# Mutating an antibody Fv against Pelosinus YlbF/YmcA

The starting design was an antibody Fv set against a largely helical surface of YlbF/YmcA, the Pelosinus "control of competence regulator ComK" protein (possibly one domain of it).

Target: MRFLHKYIEDPFVSNLVNELDGFIDDRRNRAFRQYHKTEEYQKMAAEIEKLREQLSSLDEKLLEQYETVVFQEQNYTSTHEYLQGVLDGIVLRNVFYSLHLNEPAK

Starting Fv: VH: QVQLVQSGAEVKKPGASVKVSCRASGYTSAPYNVSWVRQAPGQGLEWMGWINTYFRETDYSQKLQGRVTMTTDTSTNTVYMELRTLQSDDTAVYYCARGFPAYYGYDNGPDLRVWGQGTTVTVSS VL: DVVMTQSPLSLPVTLGQPASISCRSSQSLVNKVGLNYLNWFQQGPGQSPRRLIYKGDNRASGVPDRFSGSGSGTDFTLKISRVEAEDVGVYYCMQTLHSPPTFGGGTKVEIK

Computed backbone of the complex, before any changes:
Amino acid sequence: MRFLHKYIEDPFVSNLVNELDGFIDDRRNRAFRQYHKTEEYQKMAAEIEKLREQLSSLDEKLLEQYETVVFQEQNYTSTHEYLQGVLDGIVLRNVFYSLHLNEPAK
Amino acid sequence: QVQLVQSGAEVKKPGASVKVSCRASGYTSAPYNVSWVRQAPGQGLEWMGWINTYFRETDYSQKLQGRVTMTTDTSTNTVYMELRTLQSDDTAVYYCARGFPAYYGYDNGPDLRVWGQGTTVTVSS
Amino acid sequence: DVVMTQSPLSLPVTLGQPASISCRSSQSLVNKVGLNYLNWFQQGPGQSPRRLIYKGDNRASGVPDRFSGSGSGTDFTLKISRVEAEDVGVYYCMQTLHSPPTFGGGTKVEIK
Repeated sequence: MRFLHKYIEDPFVSNLVNELDGFIDDRRNRAFRQYHKTEEYQKMAAEIEKLREQLSSLDEKLLEQYETVVFQEQNYTSTHEYLQGVLDGIVLRNVFYSLHLNEPAK
Repeated sequence: QVQLVQSGAEVKKPGASVKVSCRASGYTSAPYNVSWVRQAPGQGLEWMGWINTYFRETDYSQKLQGRVTMTTDTSTNTVYMELRTLQSDDTAVYYCARGFPAYYGYDNGPDLRVWGQGTTVTVSS
Repeated sequence: DVVMTQSPLSLPVTLGQPASISCRSSQSLVNKVGLNYLNWFQQGPGQSPRRLIYKGDNRASGVPDRFSGSGSGTDFTLKISRVEAEDVGVYYCMQTLHSPPTFGGGTKVEIK
């Protein structure tokens, strides 16, 4: 993950980064499984399946290579968006807490 | 063309374990769901479970839960199925099968588009 | 488990003539958006199964157009418009909507 790559050179930090990468992959996969149950996604998925079947008849090996790179790009993008969401959530909570913990009398 | 190549036939005694391999031609890090299906002599097909090759998540049929373990080695594009505590009624041809990458989400169940050649496992006393 | 019932169990056919295989499910195989989770496979003598039809009526890549699937809900049919010698073998339906996925008992097609 890009956010954590800066610390890879330290062996102790590298081990921690690997554990966090695994945890984040699991959380993203859980979210993935939930939205794939939606009616809207199921309709899109059915269309993808039909087009994929047609493309596979032309050159399945090239299609799988293309899909592998696309998956890597999508994984990179979704991981960074998830991490940004986590960071934004932490910042917003801390701002909210600062405003409410020391709320002045009227 | 994608091919699934399985390990060779095995003869086992009751109580032993068997580990069958299934290797895909080509290189991929995509999250395929690879199913295992078995066929006893003269019988129909029975779905055993599946493993996702990227996330390593598994789903086993309830009747085999506790006896089956599926694993993956992404560096060799190989999936393994281990069946423990073998009995004579586990004698069957074991197939691996997979479809398109699971990240599309269009496959809420197994997509058995590509099949391995099968591995005969014989359990005899 | 969802029970898949095929008929007939054995189907002797004449070359060039049509053949029809029925598959009935103990539960509906239609999902909330109208897709039928029913597949058809053919297993030739001594061979691995191969997929013929997916999602009820879609012909898989490389499958000849003499094969067609039809039906919805609980009742499905595989048709071969003109049987050829390579069509011999056992045909299976399979449902994938309900866990665990289950297969029909098979229909043996042979040339008489």

Binder residues are labelled HC (heavy chain) or LC (light chain), and unlabelled residues belong to the target. Numbering is sequential along each chain. All structures and binding changes here were predicted, not measured.

HC CDR-H3 lay across Phe32, Ile48, Arg52, Glu67 and Phe71, with CDR-H1 and CDR-H2 also meeting Phe71. HC Arg98 and HC Arg113 paired with nearby glutamates, while the LC covered Lys37 through Glu53.

## 1. HC position 30

After mutating HC alanine 30 to serine, the binder likely bound as before. Both small CDR-H1 side chains only grazed Thr68 and Phe71, and the hydroxyl found no steady partner.

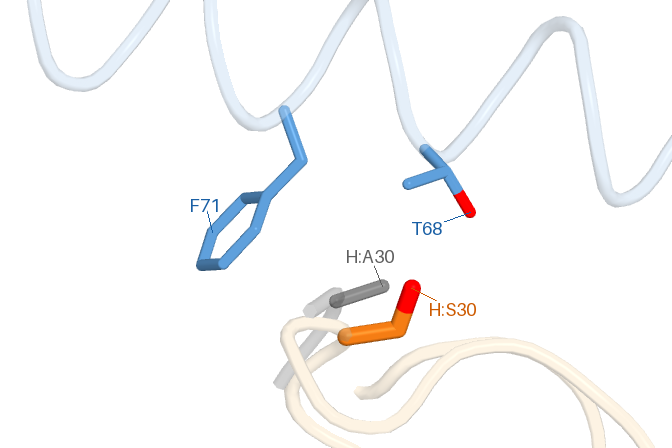
HC alanine 30 to serine beside Thr68 and Phe71, with the old side chain gray, the new one orange and target residues blue. These views use one predicted model apiece and draw its polar contacts as dashes; only those that persist from model to model count as bonds in the text.

## 2. HC 103 and LC 37

With HC tyrosine 103 to valine and LC tyrosine 37 to lysine, predicted binding held steady. HC Tyr103 had rested against Phe32, Glu67 and Phe71 and hydrogen-bonded to the Glu67 backbone. Valine kept only Phe71, and in CDR-L1 the lysine lost a faint touch on Gln42. The contacts did not explain why these losses were tolerated.

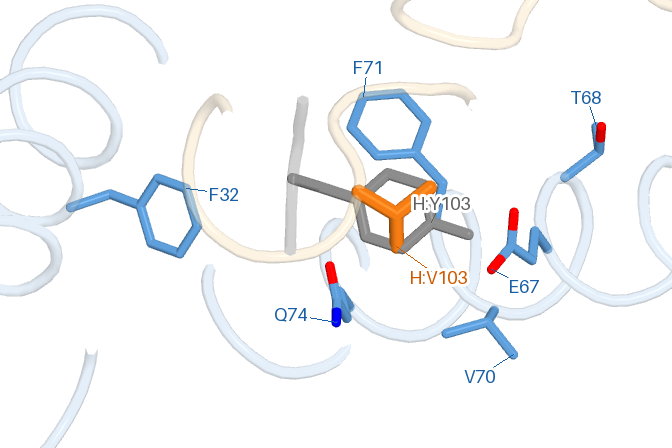
HC tyrosine 103 to valine near Phe32, Glu67 and Phe71.

## 3. HC 104 and 113

Introducing HC tyrosine 104 to glutamine and HC arginine 113 to asparagine was predicted to lower binding. HC Tyr104 had contacted Ile48 and hydrogen-bonded to Tyr41 and Glu67, while HC Arg113 had salt-bridged Glu53 and Glu60. Losing the ring, the charge or both could have mattered, but the variant could not be placed reliably.

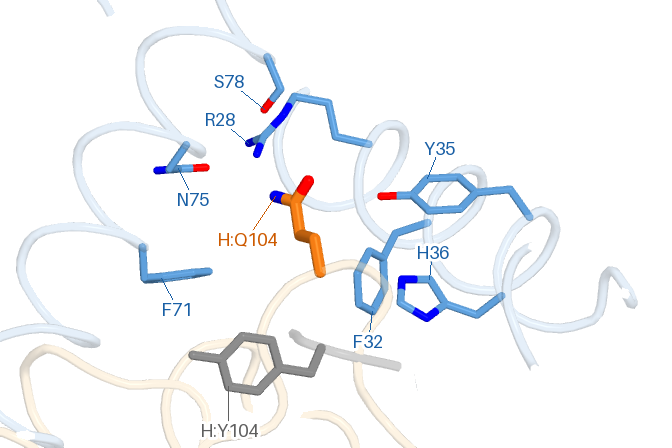
HC tyrosine 104 to glutamine, laid onto the earlier pose, with Phe32, His36 and Phe71.

## 4. HC 55 and 100

For HC phenylalanine 55 to tyrosine with HC phenylalanine 100 to aspartate, predicted affinity was essentially unaltered. The CDR-H2 ring left Asn29 and merely brushed Phe71. HC Asp100 traded packing against Glu53 for a salt bridge with Arg52, plausibly an even exchange.

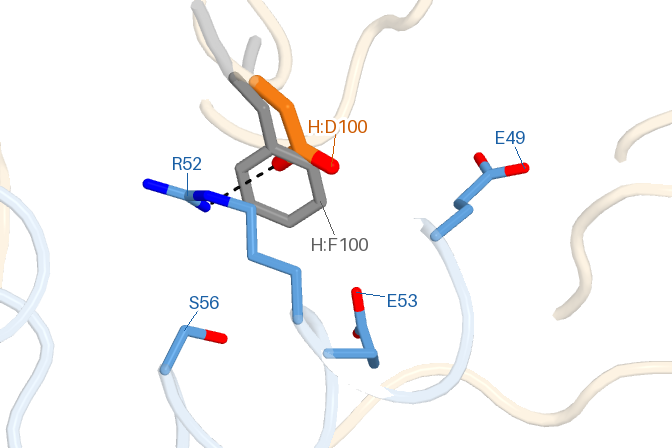
HC phenylalanine 100 to aspartate near Arg52 and Glu53.

## 5. LC position 33

The design with LC valine 33 to histidine underperformed the best design so far in predicted binding. The CDR-L1 valine had nestled against Glu39 and Lys43. A larger, polar ring may have fitted poorly, though no trustworthy pose emerged to confirm that.

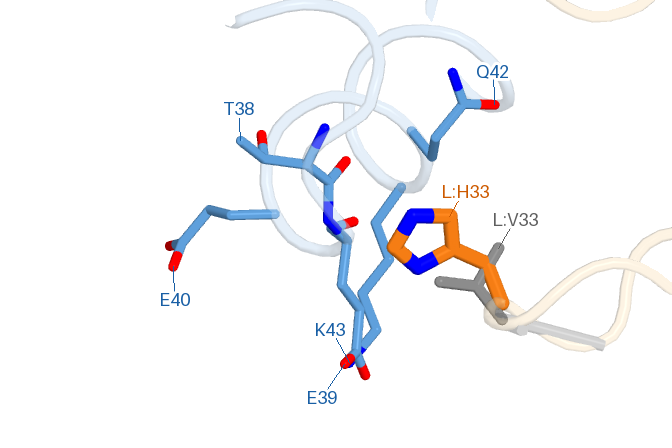
LC valine 33 to histidine, laid onto the earlier pose, near Glu39 and Lys43.

## 6. HC position 55

HC phenylalanine 55 to tyrosine alone was neutral for predicted binding. Either ring leaned on Asn29, and the hydroxyl added no hydrogen bond.

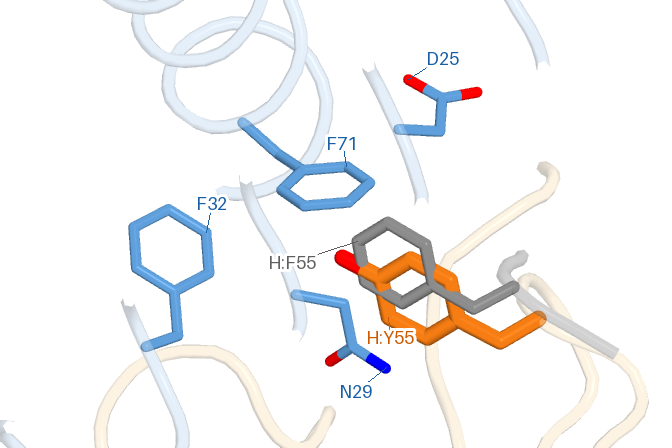
HC phenylalanine 55 to tyrosine near Asn29 and Phe32.

## 7. HC 100 and LC 31

After HC phenylalanine 100 to serine and LC asparagine 31 to aspartate, the binder likely bound about as well. Serine hardly reached Arg52, and the aspartate lost a light touch on Gln42. The pose shifted, with HC Glu57 switching from Arg33 to Lys37 and CDR-H3 gaining hydrogen bonds to Thr68 and Gln42, perhaps compensating.

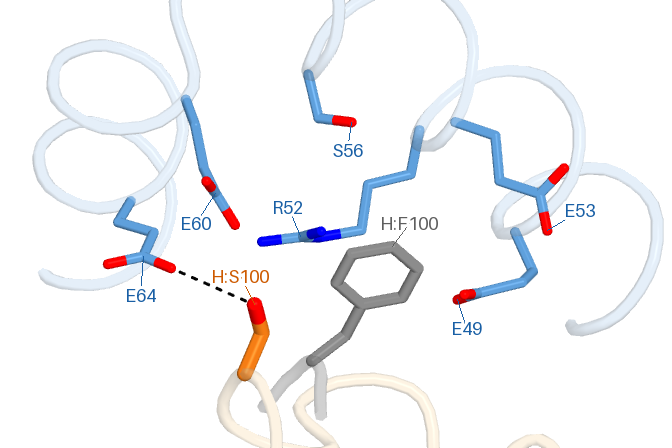
HC phenylalanine 100 to serine near Arg52 and Glu53.

## 8. HC position 30

With HC alanine 30 to leucine, predicted binding improved. Leucine packed against Glu67, Thr68 and Phe71, apparently filling space that alanine and serine were too short to reach. Although HC Tyr104 lost contact with Ile48, this became the best design so far.

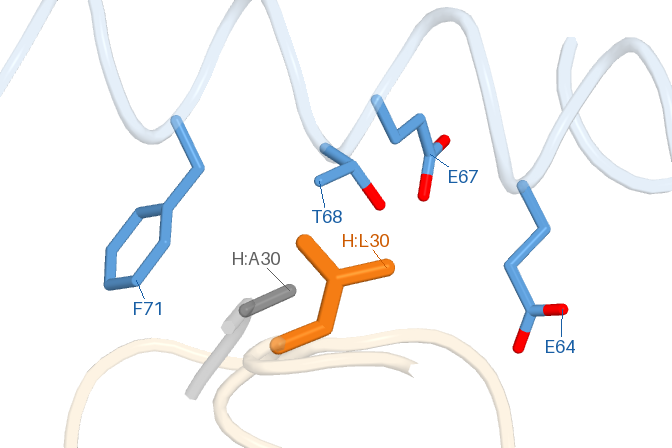
HC alanine 30 to leucine beside Glu67, Thr68 and Phe71.

## 9. HC 113 and LC 61

Introducing HC arginine 113 to proline and LC serine 61 to arginine was expected to weaken binding. Proline gave up the Glu60 salt bridge. In a shifted pose, LC Arg61 took over Glu60 and contacted Ser56 and Ser57, but the backbone hydrogen bond to Glu53 was gone. HC Phe100 also left Glu53 and Ser56. Relocating the charge seemingly did not cover the disruption, though neither mutation was tested alone.

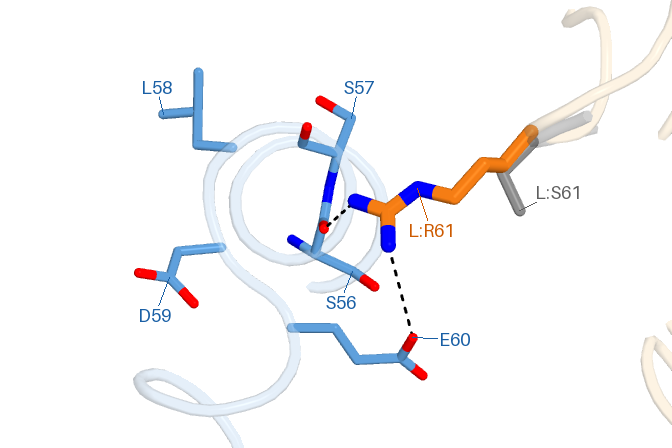
LC serine 61 to arginine near Ser56, Ser57 and Glu60, with the old binder laid onto the new pose.

## 10. HC 29 and 107

For HC serine 29 to tryptophan with HC aspartate 107 to leucine, predicted affinity was compromised. The bulky CDR-H1 tryptophan only skimmed Thr68, and HC Pro31 lost Phe71. HC Asp107 had hydrogen-bonded to His36, whereas leucine lay against Tyr41 and Ala45. The added hydrophobic surface may not have repaid those losses.

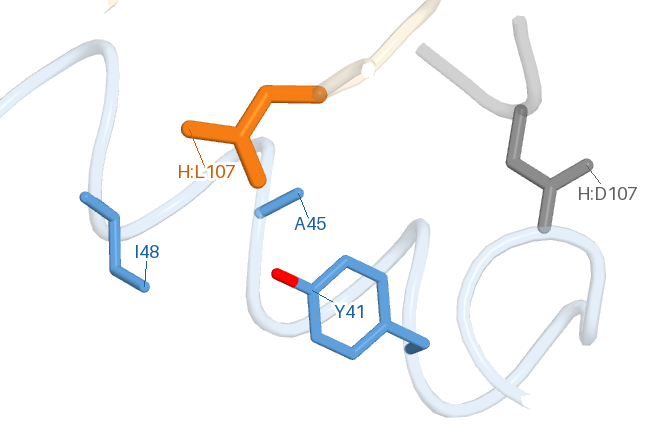
HC aspartate 107 to leucine near Tyr41 and Ala45, with the old binder laid onto the new pose.

## 11. HC 100 and 105

HC phenylalanine 100 to methionine with HC glycine 105 to aspartate outperformed the best design so far in predicted binding, and both were carried forward. The flexible methionine kept Arg52 and swapped Glu53 and Ser56 for Glu49. The aspartate just reached His36. Elsewhere, the HC Val2 and HC Tyr27 backbones gained hydrogen bonds to Glu60 and Glu64, so the benefit may have been indirect, and neither mutation could be singled out.

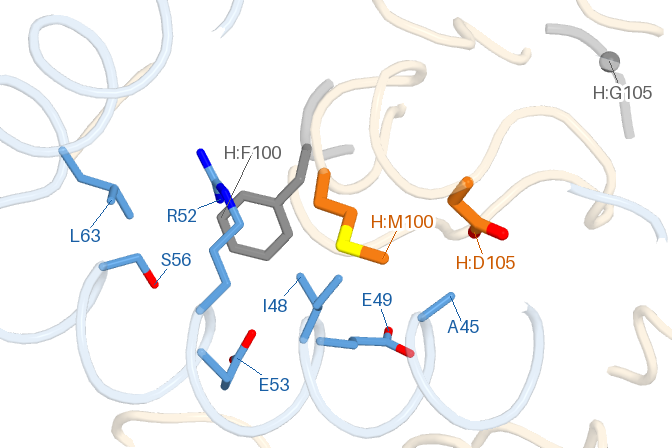
HC phenylalanine 100 to methionine and HC glycine 105 to aspartate, with Ala45, Glu49 and Arg52.

## 12. HC 33 and 100

HC asparagine 33 to aspartate with HC methionine 100 to leucine was detrimental to predicted binding. Position 33 in CDR-H1 made no steady contact either way, and leucine met Glu49 and Arg52 as methionine had. Those contacts did not explain the drop, although hydrogen bonds to Glu53, Glu60 and Glu64 disappeared elsewhere.

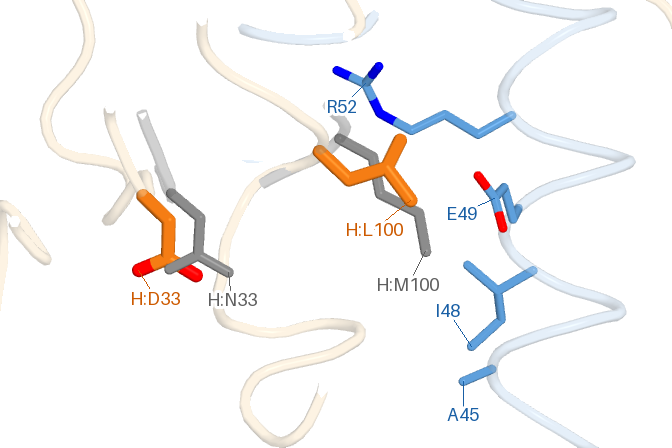
HC methionine 100 to leucine and HC asparagine 33 to aspartate, with Glu49 and Arg52.

## 13. HC 26 and 30

After HC glycine 26 to arginine and HC leucine 30 to threonine, the binder likely bound as before. Threonine surrendered leucine's packing on Glu64, Glu67 and Thr68. The new CDR-H1 arginine salt-bridged Glu60 and Glu64, while HC Arg98 lost Glu64. The gains and losses may have cancelled.

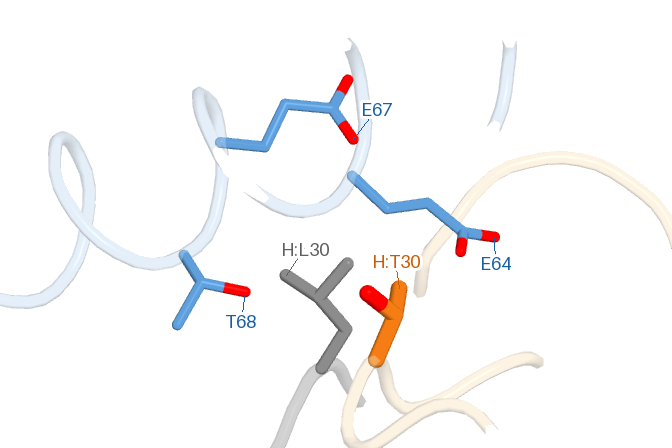
HC leucine 30 to threonine near Glu64, Glu67 and Thr68.

## 14. HC position 55

With HC phenylalanine 55 to tyrosine on this newer background, predicted binding again held steady. The ring kept Asn29 and exchanged Phe32 for Arg33, without a new hydrogen bond. The mutation was not kept.

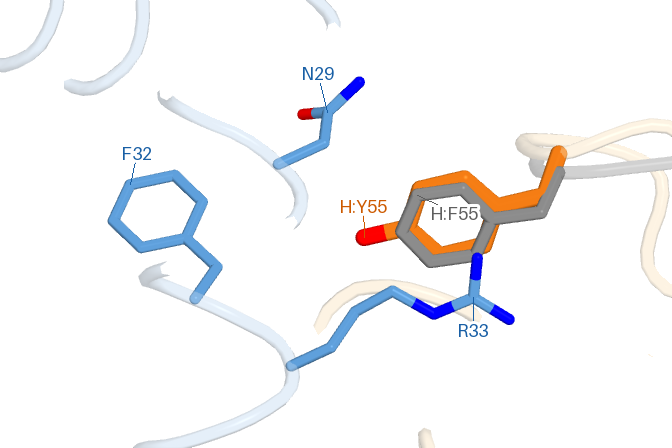
HC phenylalanine 55 to tyrosine near Asn29, Phe32 and Arg33.

## 15. HC 55 and 106

Introducing HC phenylalanine 55 to tyrosine and HC tyrosine 106 to tryptophan was predicted to raise binding, and both were kept. HC Tyr55 touched only Asn29. Tryptophan gave up a hydrogen bond to Arg33 but retained the packing on Arg33 and His36, and its broader ring reached Phe32. Nearby, HC Asp105 gained a hydrogen bond to Gln42 and HC Asp107 a salt bridge with Lys37. Since HC Tyr55 alone had been neutral on this background, tryptophan probably drove the gain.

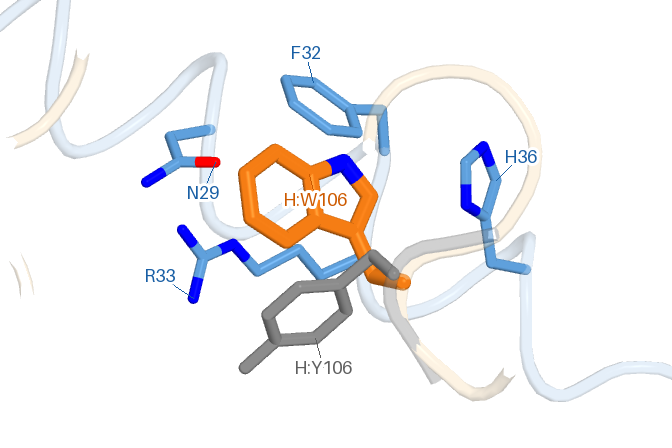
HC tyrosine 106 to tryptophan beside Phe32, Arg33 and His36.

## What the predictions favor

Design 15 was the overall best, carrying HC Leu30, Tyr55, Met100, Asp105 and Trp106. Its predicted binding was far better than the start's, with a moderately confident interface.

Final Fv: VH: QVQLVQSGAEVKKPGASVKVSCRASGYTSLPYNVSWVRQAPGQGLEWMGWINTYYRETDYSQKLQGRVTMTTDTSTNTVYMELRTLQSDDTAVYYCARGMPAYYDWDNGPDLRVWGQGTTVTVSS VL: DVVMTQSPLSLPVTLGQPASISCRSSQSLVNKVGLNYLNWFQQGPGQSPRRLIYKGDNRASGVPDRFSGSGSGTDFTLKISRVEAEDVGVYYCMQTLHSPPTFGGGTKVEIK

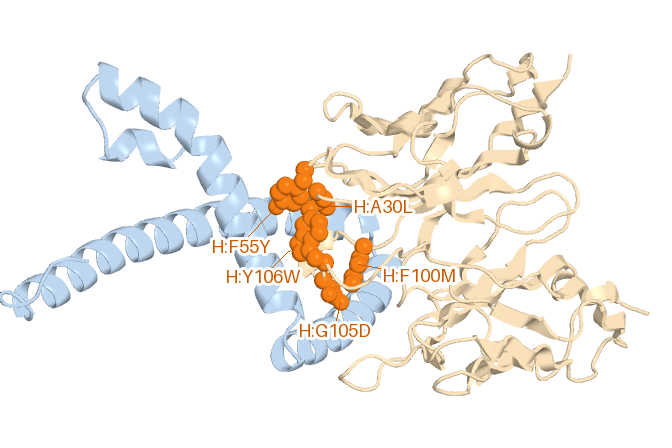
The final complex, with the target pale blue, the binder pale orange and side chains that differ from the start as orange spheres.

The predictions favored filling space along the target's helices: a leucine-sized hydrophobe at HC 30 against Glu64, Glu67, Thr68 and Phe71, and a broad aromatic at HC 106 against Phe32, Arg33 and His36. HC Met100 and HC Asp105 were favored as a pair, although HC 100 tolerated quite different side chains in other combinations. Either phenylalanine or tyrosine served at HC 55.

Complementary charges surrounded that packing, with HC Arg98, HC Arg113, LC Arg51 and LC Lys55 facing glutamates, and HC Glu57 and HC Asp107 facing Arg33 and Lys37.

The predictions argued against histidine at LC 33, where compact valine fitted. They also suggested caution about replacing HC Tyr104, HC Asp107 or HC Arg113, or combining HC Asp33 with HC Leu100, though that evidence came only from paired mutations.